# A nanobody against the carrier domain of enterobactin synthase component B

The surface covered by this nanobody was a largely helical face of the carrier domain of enterobactin synthase component B from Shigella flexneri. Exposed methionine, phenylalanine and valine side chains formed its centre, with charged residues around the rim. Every structure and outcome described here was computed rather than measured, and real binding may differ.

Target sequence: APIPASKAALREVILPLLDESDEPFDDDNLIDYGLDSVRMMALAARWRKVHGDIDFVMLAKNPTIDAWWKLLSREV

Starting nanobody: EVQLVESGGGLVQPGRSLTLSCAASGFTISGNYVGWYRQAPGKQRELVAAILEELIDYADSVKGRFTISRDNAKNSIYLQMNSLRPEDTALYYCAAFSLRSKLQYWGQGTQVTVSS

In silico complex, binder last:
């Protein structure tokens, strides 16, 4: 699958993976909203197909919509 | 303190196999992200294979040839490398990451050289 084309599209990918009914702000820690490590590893594997430097550690260090969009919006 | 010690590297001919080992101390591999990265001269370090719980992630370039495994009783991980190619030549590092502490740990590396 391709990477999200916008921050809004990224949000749509992430929200179903969370355990909270309240939506996070873009700078909220997604782990606090129930995103687990297994799902982060799966996302990293998926996105690495486009951005080859992405790994689990890169996502896990700053698990926020803002930080992840910054990584995903870089030129290929 | 945390130590990751790799072993098993060497010089081999293309098409041959090697097994790398990584023994951890001061860090429990069960339940944590652990895996192998490699760095060839002049290139950036890249993921080779990693395990987190039941999920295993391989770089596309090694799928079908390399197998990562974990032995929780020995607090060790392994990388079985089959059908080796010259482009697999690199310094191979064992790595671990704790999500709780946000700390990443690296071994010293073990050299794998694949050439005729």

Numbering runs sequentially along each chain and follows no antibody scheme. At each step a script made replacements in the parent, the best nanobody so far, and the variant was compared with that parent.

## The CDRs around target Met41 and Phe56

The first step was Ala50Leu + Leu99Val. Ala50 in CDR2 only grazed target Met41, while Leu99 in CDR3 rested against target Phe56. The variant came out far behind in the prediction and could not be placed reliably on the target. Leucine may have been too bulky for position 50, although its effect was not isolated.

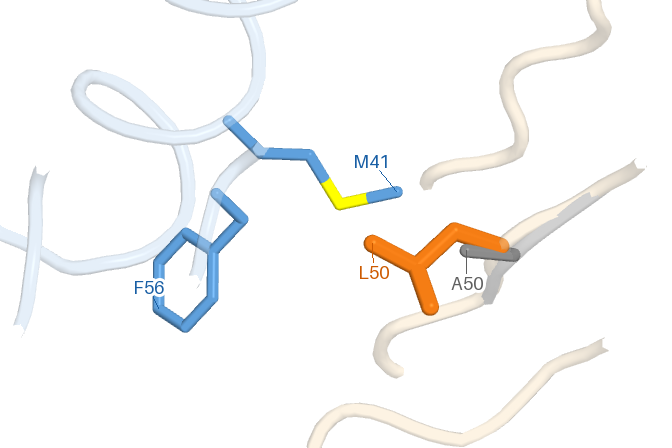
Ala50Leu beside target Met41 and Phe56, with the variant laid onto the parent's pose (old side chain gray, new one orange, target residues blue). The close-ups each come from a single predicted structure, whose polar contacts are dashed; a bond that most other predictions lack is treated as absent in the text.

Tyr33Val + Lys102Gly changed a CDR1 tyrosine that lay across target Met41, Phe56 and Val57, and a CDR3 lysine that hydrogen-bonded to the backbone of target Ala60. Predicted affinity fell sharply. No dependable pose emerged, perhaps because shortening both side chains removed support from separate loops at once.

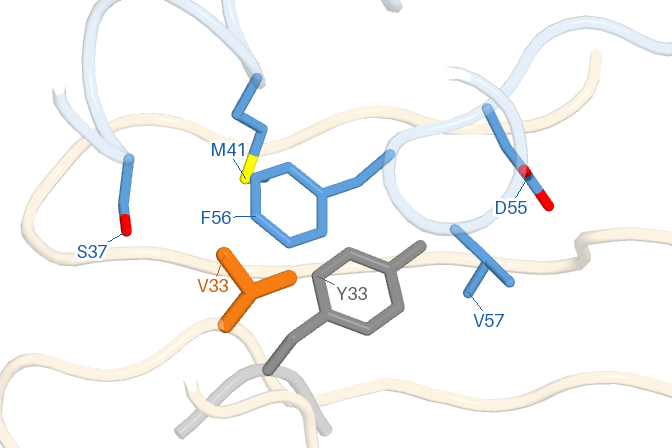
Tyr33Val with target Ser37, Met41, Asp55, Phe56 and Val57.

In Leu55Asn + Ser101Thr, the CDR2 leucine had touched target Val38 and Met41, and the CDR3 serine had no lasting target contact. The calculation favored the pair, which was carried forward. Asn55 met the same target residues and Thr101 found no steady partner, so the contacts did not explain the gain.

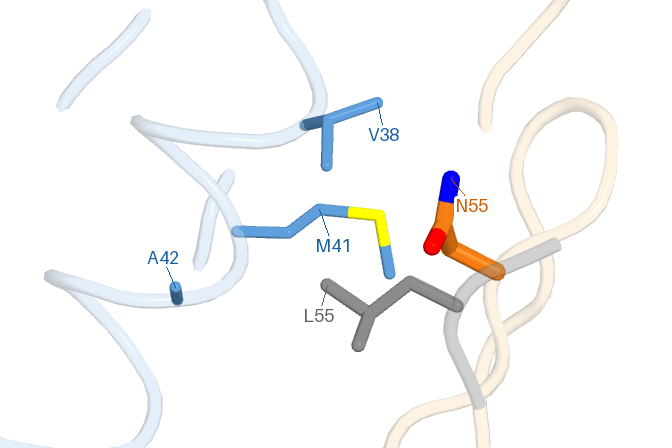
Leu55Asn near target Val38, Met41 and Ala42.

Next came Leu52Val + Leu99Met. Leu52 in CDR2 had leaned on target Met41 and Phe56, and Leu99 on the same phenylalanine. This variant was predicted to bind better and became the parent. Val52 kept those neighbours and added target Ser37, while Met99 stayed on target Phe56. Elsewhere, binder Asp57 reached target Met41 and binder Phe97 left target Phe56. A smaller valine and a flexible methionine may together have let the loops settle more closely.

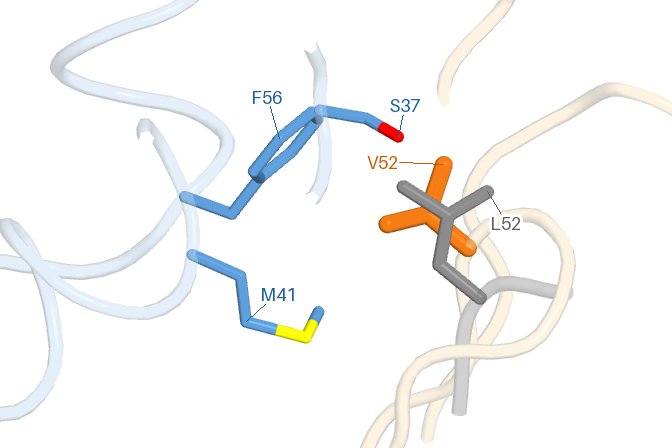
Leu52Val among target Ser37, Met41 and Phe56.

Tyr33Ile + Val34Leu altered adjacent CDR1 residues: the tyrosine over target Met41, Phe56 and Val57, and a valine without a stable target contact. The result came out behind in the prediction. The pose shifted, placing Ile33 against target Ser37, Met41 and Phe56. The backbone of binder Gly31 hydrogen-bonded to target Ser37, and framework Tyr37 met target Phe56 and Val57. However, CDR2 residues Val52, Asn55 and Asp57 each lost packing, which may have outweighed those gains.

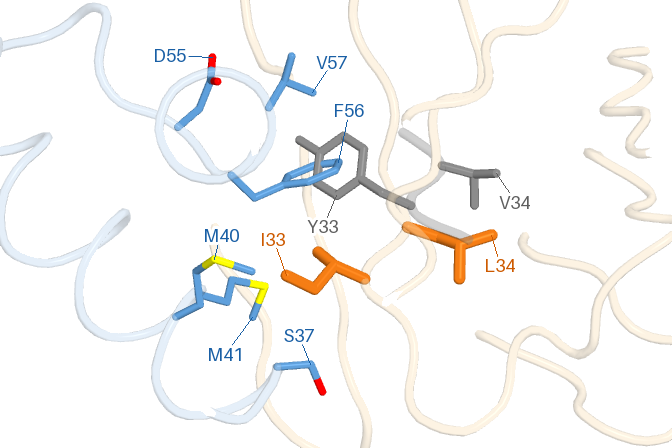
Tyr33Ile + Val34Leu with target Ser37, Met40, Met41, Asp55, Phe56 and Val57.

## The aromatic contacts and the rim of the site

Ile56Trp + Phe97Ile replaced a CDR2 isoleucine that just brushed target Met41 and a CDR3 ring that lay against target Val57, Ala60 and Lys61. The calculation strongly disfavored it. Trp56 remained marginal, and Ile97 touched target Phe56 and Val57. Despite some new contacts elsewhere, binder Val52 lost target Phe56 and binder Lys102 lost its hydrogen bond to target Ala60. Isoleucine probably could not cover the surface that the flat ring had spanned, though the tryptophan may have contributed.

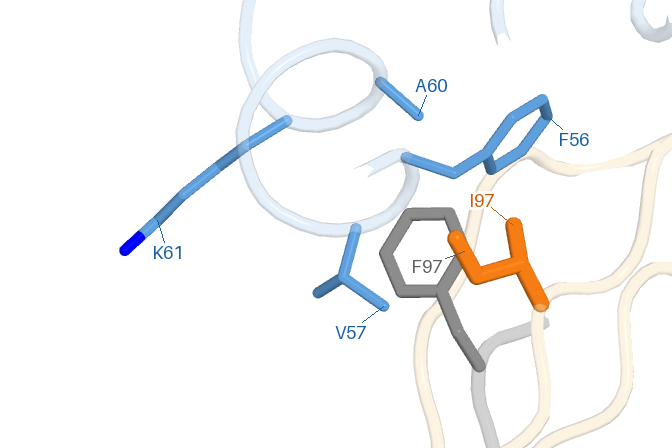
Phe97Ile next to target Phe56, Val57, Ala60 and Lys61.

Glu53Gln + Phe97Asp involved the same ring, along with a CDR2 glutamate hydrogen-bonded to target Ser37. The variant was predicted to bind much worse, and its placement was uncertain. Burying a carboxylate against a mostly nonpolar patch costs it its water, which made Asp97 a plausible cause.

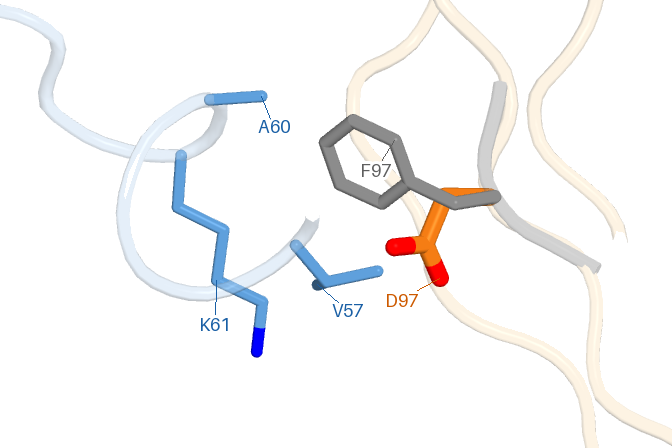
Phe97Asp laid onto the parent's pose, with target Val57, Ala60 and Lys61.

Tyr33Ile + Asp57Gly exchanged the tyrosine on the central hydrophobic patch and a CDR2 aspartate that touched target Met41 and formed a salt bridge with target Arg48. Predicted affinity fell steeply. The nanobody adopted a different pose, with Ile33 over target Ala60 and Lys61 and Gly57 only skimming the central patch. Losing the salt bridge may have removed an anchor that set the orientation.

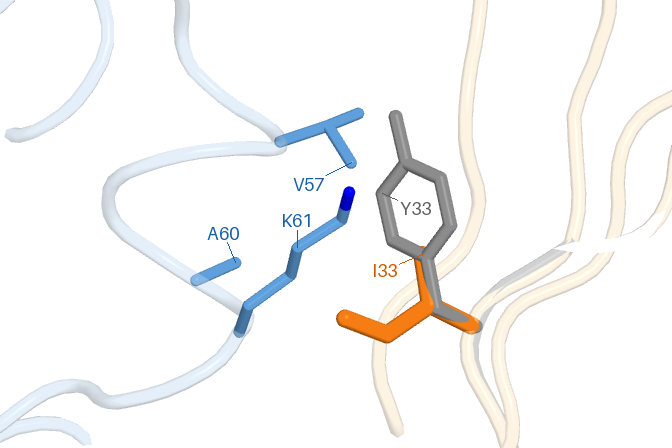
Tyr33Ile with target Val57, Ala60 and Lys61, the parent laid onto the new pose.

With Tyr33Phe + Ile56Gln, the ring over target Met41, Phe56 and Val57 lost its hydroxyl, and the isoleucine at the fringe of target Met41 became polar. The combination was predicted to be deleterious. Both new residues kept the contacts of the old ones, leaving the decline unexplained.

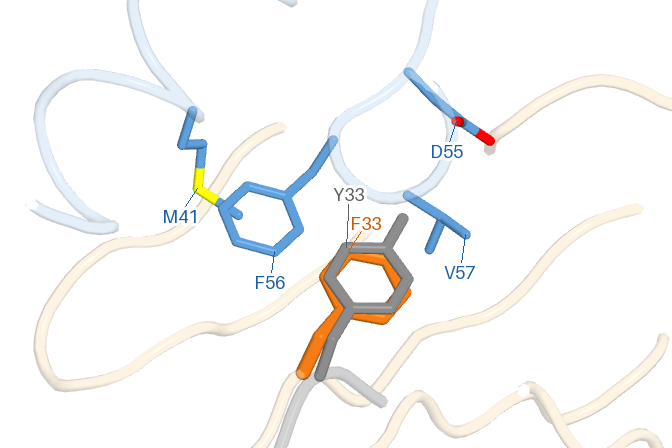
Tyr33Phe over target Met41, Asp55, Phe56 and Val57.

Asp57Trp + Lys102Trp put tryptophans in place of the aspartate paired with target Arg48 and the lysine bonded to the backbone of target Ala60. It finished far behind the parent in the prediction. No trustworthy pose was found, and either the lost polar bonds or the added bulk could have been responsible.

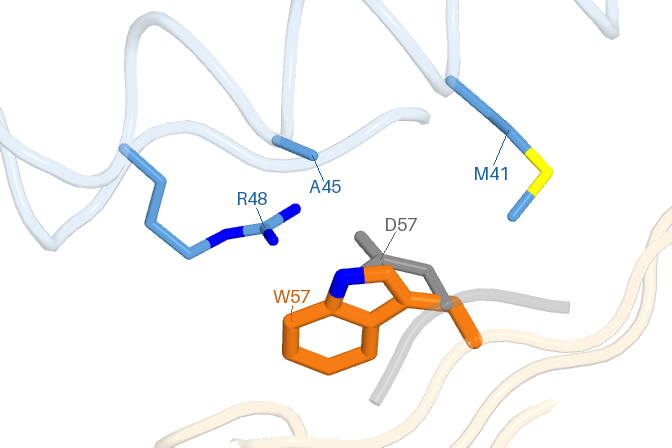
Asp57Trp beside target Met41, Ala45 and Arg48.

In Val34Leu + Gln104Ile, the valine had no steady target partner, and the CDR3 glutamine lay against target Val57. Predicted affinity rose, and both replacements were kept. Leu34 made no lasting contact, whereas Ile104 covered target Val57 and Ala60. Binder Val52 and Glu53 gained target Val38, and binder Tyr37 traded its hydrogen bond to target Asp55 for packing on target Val57. Binder Tyr33 parted from target Val57, and Val52 from target Phe56. A nonpolar side chain at position 104 probably suited its valine and alanine neighbours, though Leu34 may have helped indirectly.

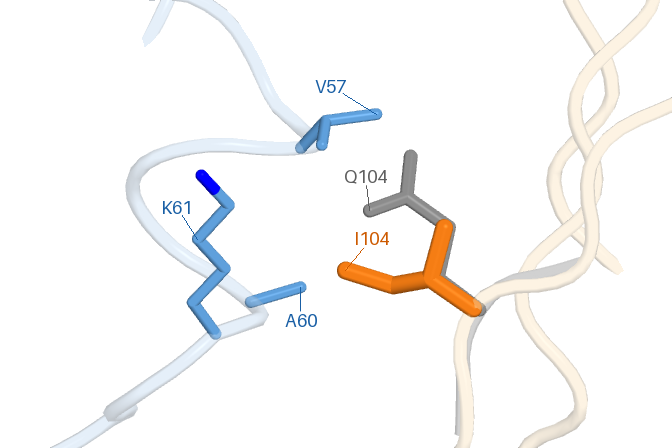
Gln104Ile with target Val57, Ala60 and Lys61, the parent superimposed on the new pose.

## The target helix from Ser37 to Ala42

Tyr33Asn + Ile56Gly shortened the tyrosine, now on target Met41 and Phe56, and removed a side chain that scarcely reached target Met41. The pair was predicted to be strongly deleterious. Asn33 retained only target Phe56, and binder Ile104 lost target Ala60, although binder Leu47 and Met99 gained contacts. A small polar amide was probably a poor cover for the target methionine, and glycine may have loosened CDR2.

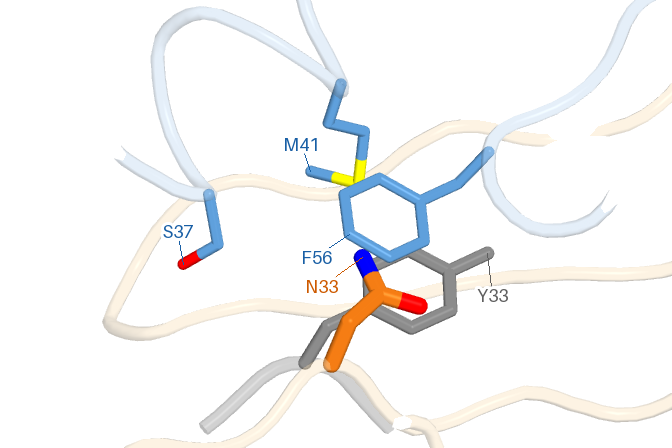
Tyr33Asn near target Ser37, Met41 and Phe56.

Before Asn55Tyr + Phe97Glu, the asparagine made only glancing contact with target Val38 and Met41, and the phenylalanine sat among target Ile31, Phe56 and Ala60. The variant was heavily disfavored by the calculation. Tyr55 reached target Met41 and Ala42, but Glu97 held only target Phe56. As with aspartate earlier, a charge seemed ill suited to this hydrophobic site.

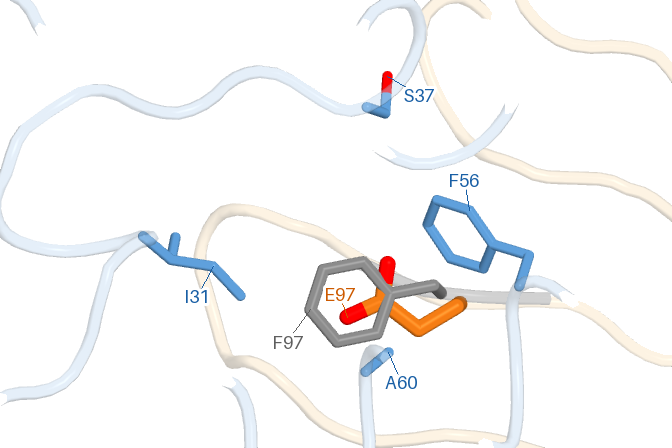
Phe97Glu among target Ile31, Ser37, Phe56 and Ala60.

Tyr33Ile + Glu53Asp changed the tyrosine on target Met41 and Phe56 and the glutamate resting on target Val38. This step was predicted to be roughly neutral, and the parent was retained. Ile33 added target Ser37, and hydrogen bonds formed from binder Gly31 to target Ser37 and from binder Tyr37 to target Asp55. The shorter Asp53 hardly reached target Val38 and binder Asp57 left target Met41, so gains and losses may have cancelled.

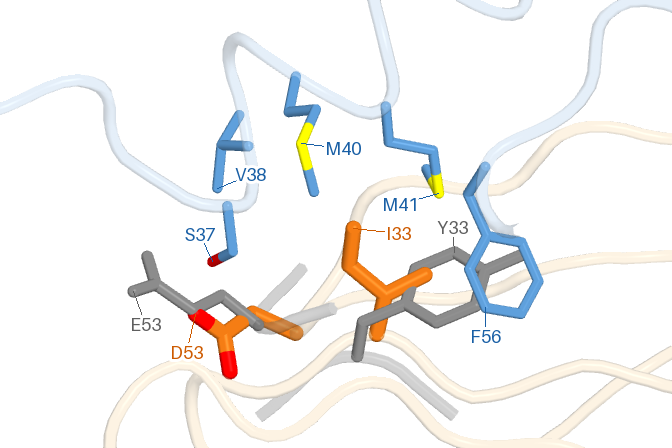
Tyr33Ile + Glu53Asp with target Ser37, Val38, Met40, Met41 and Phe56.

Tyr33Ile + Asn55Leu combined the same CDR1 replacement with a return to leucine where asparagine had skimmed target Val38 and Met41. It came out ahead in the prediction and became the parent. Ile33 and the hydrogen bonds were arranged as in the preceding step, while Leu55 lay on target Met41 and Ala42. The comparison suggested a benefit from leucine's nonpolar packing, from keeping Glu53, or from both. Since Leu55 had earlier been removed in a favored step, its value may have depended on its surroundings.

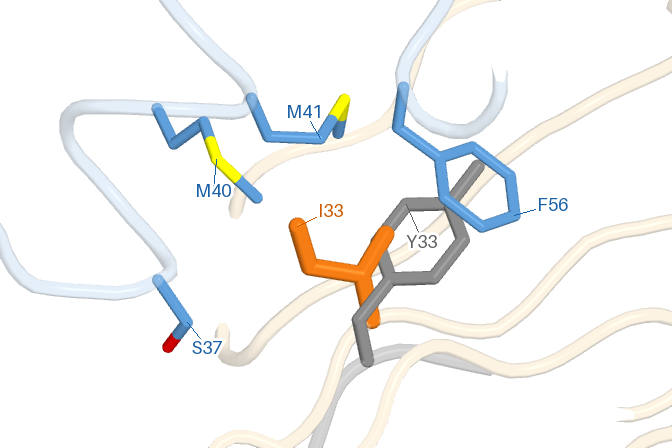
Tyr33Ile beside target Ser37, Met40, Met41 and Phe56.

Ile51Leu + Leu55Ile swapped isomers in CDR2, where Ile51 lay at the edge of target Met41 and Leu55 covered target Met41 and Ala42. The variant was predicted to bind worse. Leu51 stayed peripheral and Ile55 lost target Ala42, suggesting that branching close to the backbone fitted less well there.

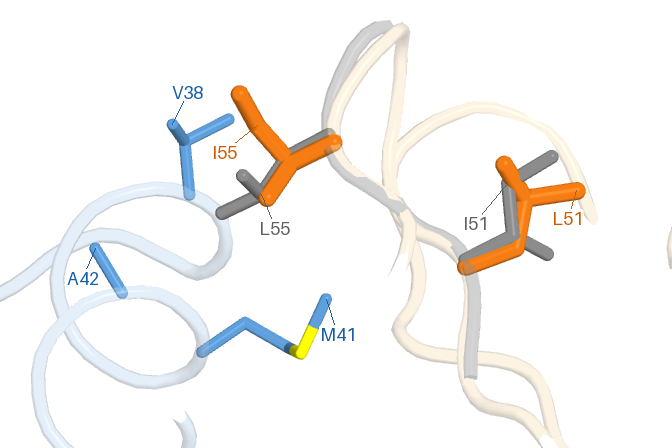
Ile51Leu + Leu55Ile near target Val38, Met41 and Ala42.

Gly31Ile + Ala50Arg enlarged the glycine whose backbone bonded to target Ser37 and the alanine now tucked against target Met41 and Phe56. A large fall in predicted affinity followed, with no reliable pose. Together with the earlier Ala50Leu variant, this suggested little room at position 50, although isoleucine could also have distorted the CDR1 backbone.

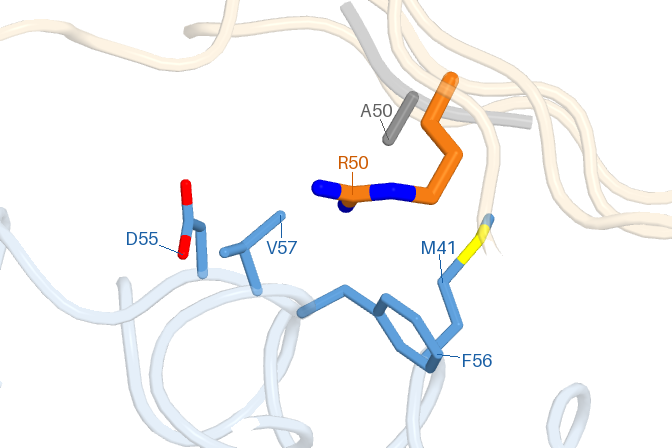
Ala50Arg with target Met41, Asp55, Phe56 and Val57.

Val52Leu + Met99Leu restored two starting residues. Val52 had contacted target Ser37, Val38 and Met41, and Met99 had stretched along target Ile31, Asp36 and Ser37. The prediction put this variant far behind. Leu52 kept the same neighbours, but Leu99 held only target Ile31. Binder Gly31 lost its hydrogen bond, and binder Leu47 and Ala50 lost target Arg48 and Met41 respectively. The leucines may have held the surfaces apart, but these positions changed together in both directions, so neither could take sole credit.

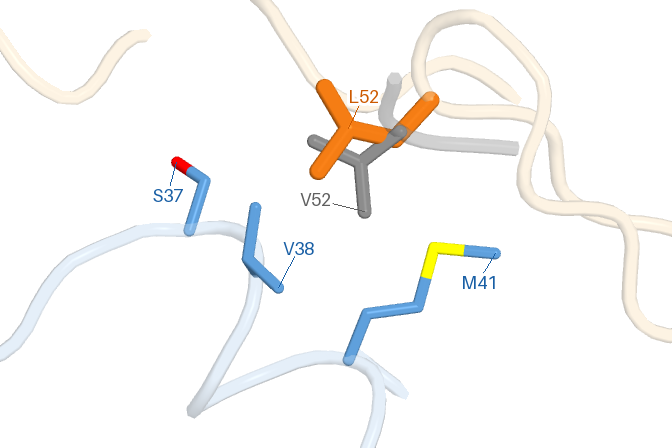
Val52Leu against target Ser37, Val38 and Met41.

## The whole interface

The best design was the one produced by Tyr33Ile + Asn55Leu. It differed from the start by Tyr33Ile + Val34Leu + Leu52Val + Leu99Met + Ser101Thr + Gln104Ile, had a confidently modelled interface, and was predicted to bind far better.

Final nanobody: EVQLVESGGGLVQPGRSLTLSCAASGFTISGNILGWYRQAPGKQRELVAAIVEELIDYADSVKGRFTISRDNAKNSIYLQMNSLRPEDTALYYCAAFSMRTKLIYWGQGTQVTVSS

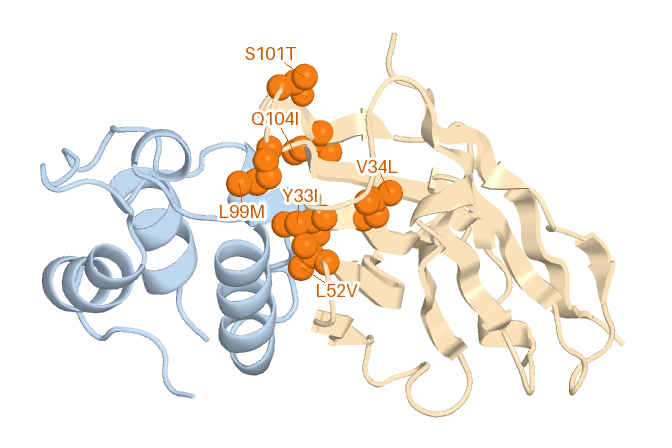
The final complex, with the target pale blue, the binder pale orange and side chains that differ from the start as orange spheres.

The predictions favored closely fitted nonpolar side chains over target Val38, Met41 and Phe56: alanine at binder position 50, valine at 52, leucine at 55 and isoleucine at 33. The last two appeared to depend on context, and tyrosine also served at 33. In CDR3, they favored aromatic Phe97 among target Ile31, Met40, Phe56 and Ala60, flexible Met99 along target Ile31, Asp36 and Ser37, and nonpolar Ile104 over target Val57, Ala60 and Lys61.

Polar partners surrounded this core in the favored model. Binder Asp57 and the backbone of binder Tyr58 engaged target Arg48, binder Lys102 paired with target Asp32, binder Tyr37 bonded to target Asp55, and the backbone of binder Gly31 bonded to target Ser37.

Because replacements came in pairs, lessons about single positions remained inferences. With that limit, the predictions favored keeping the ring at binder position 97 and the salt bridge at 57, while avoiding acidic residues at 97, bulk at 50, side chains as small as valine or asparagine at 33, and leucines at 52 and 99 together.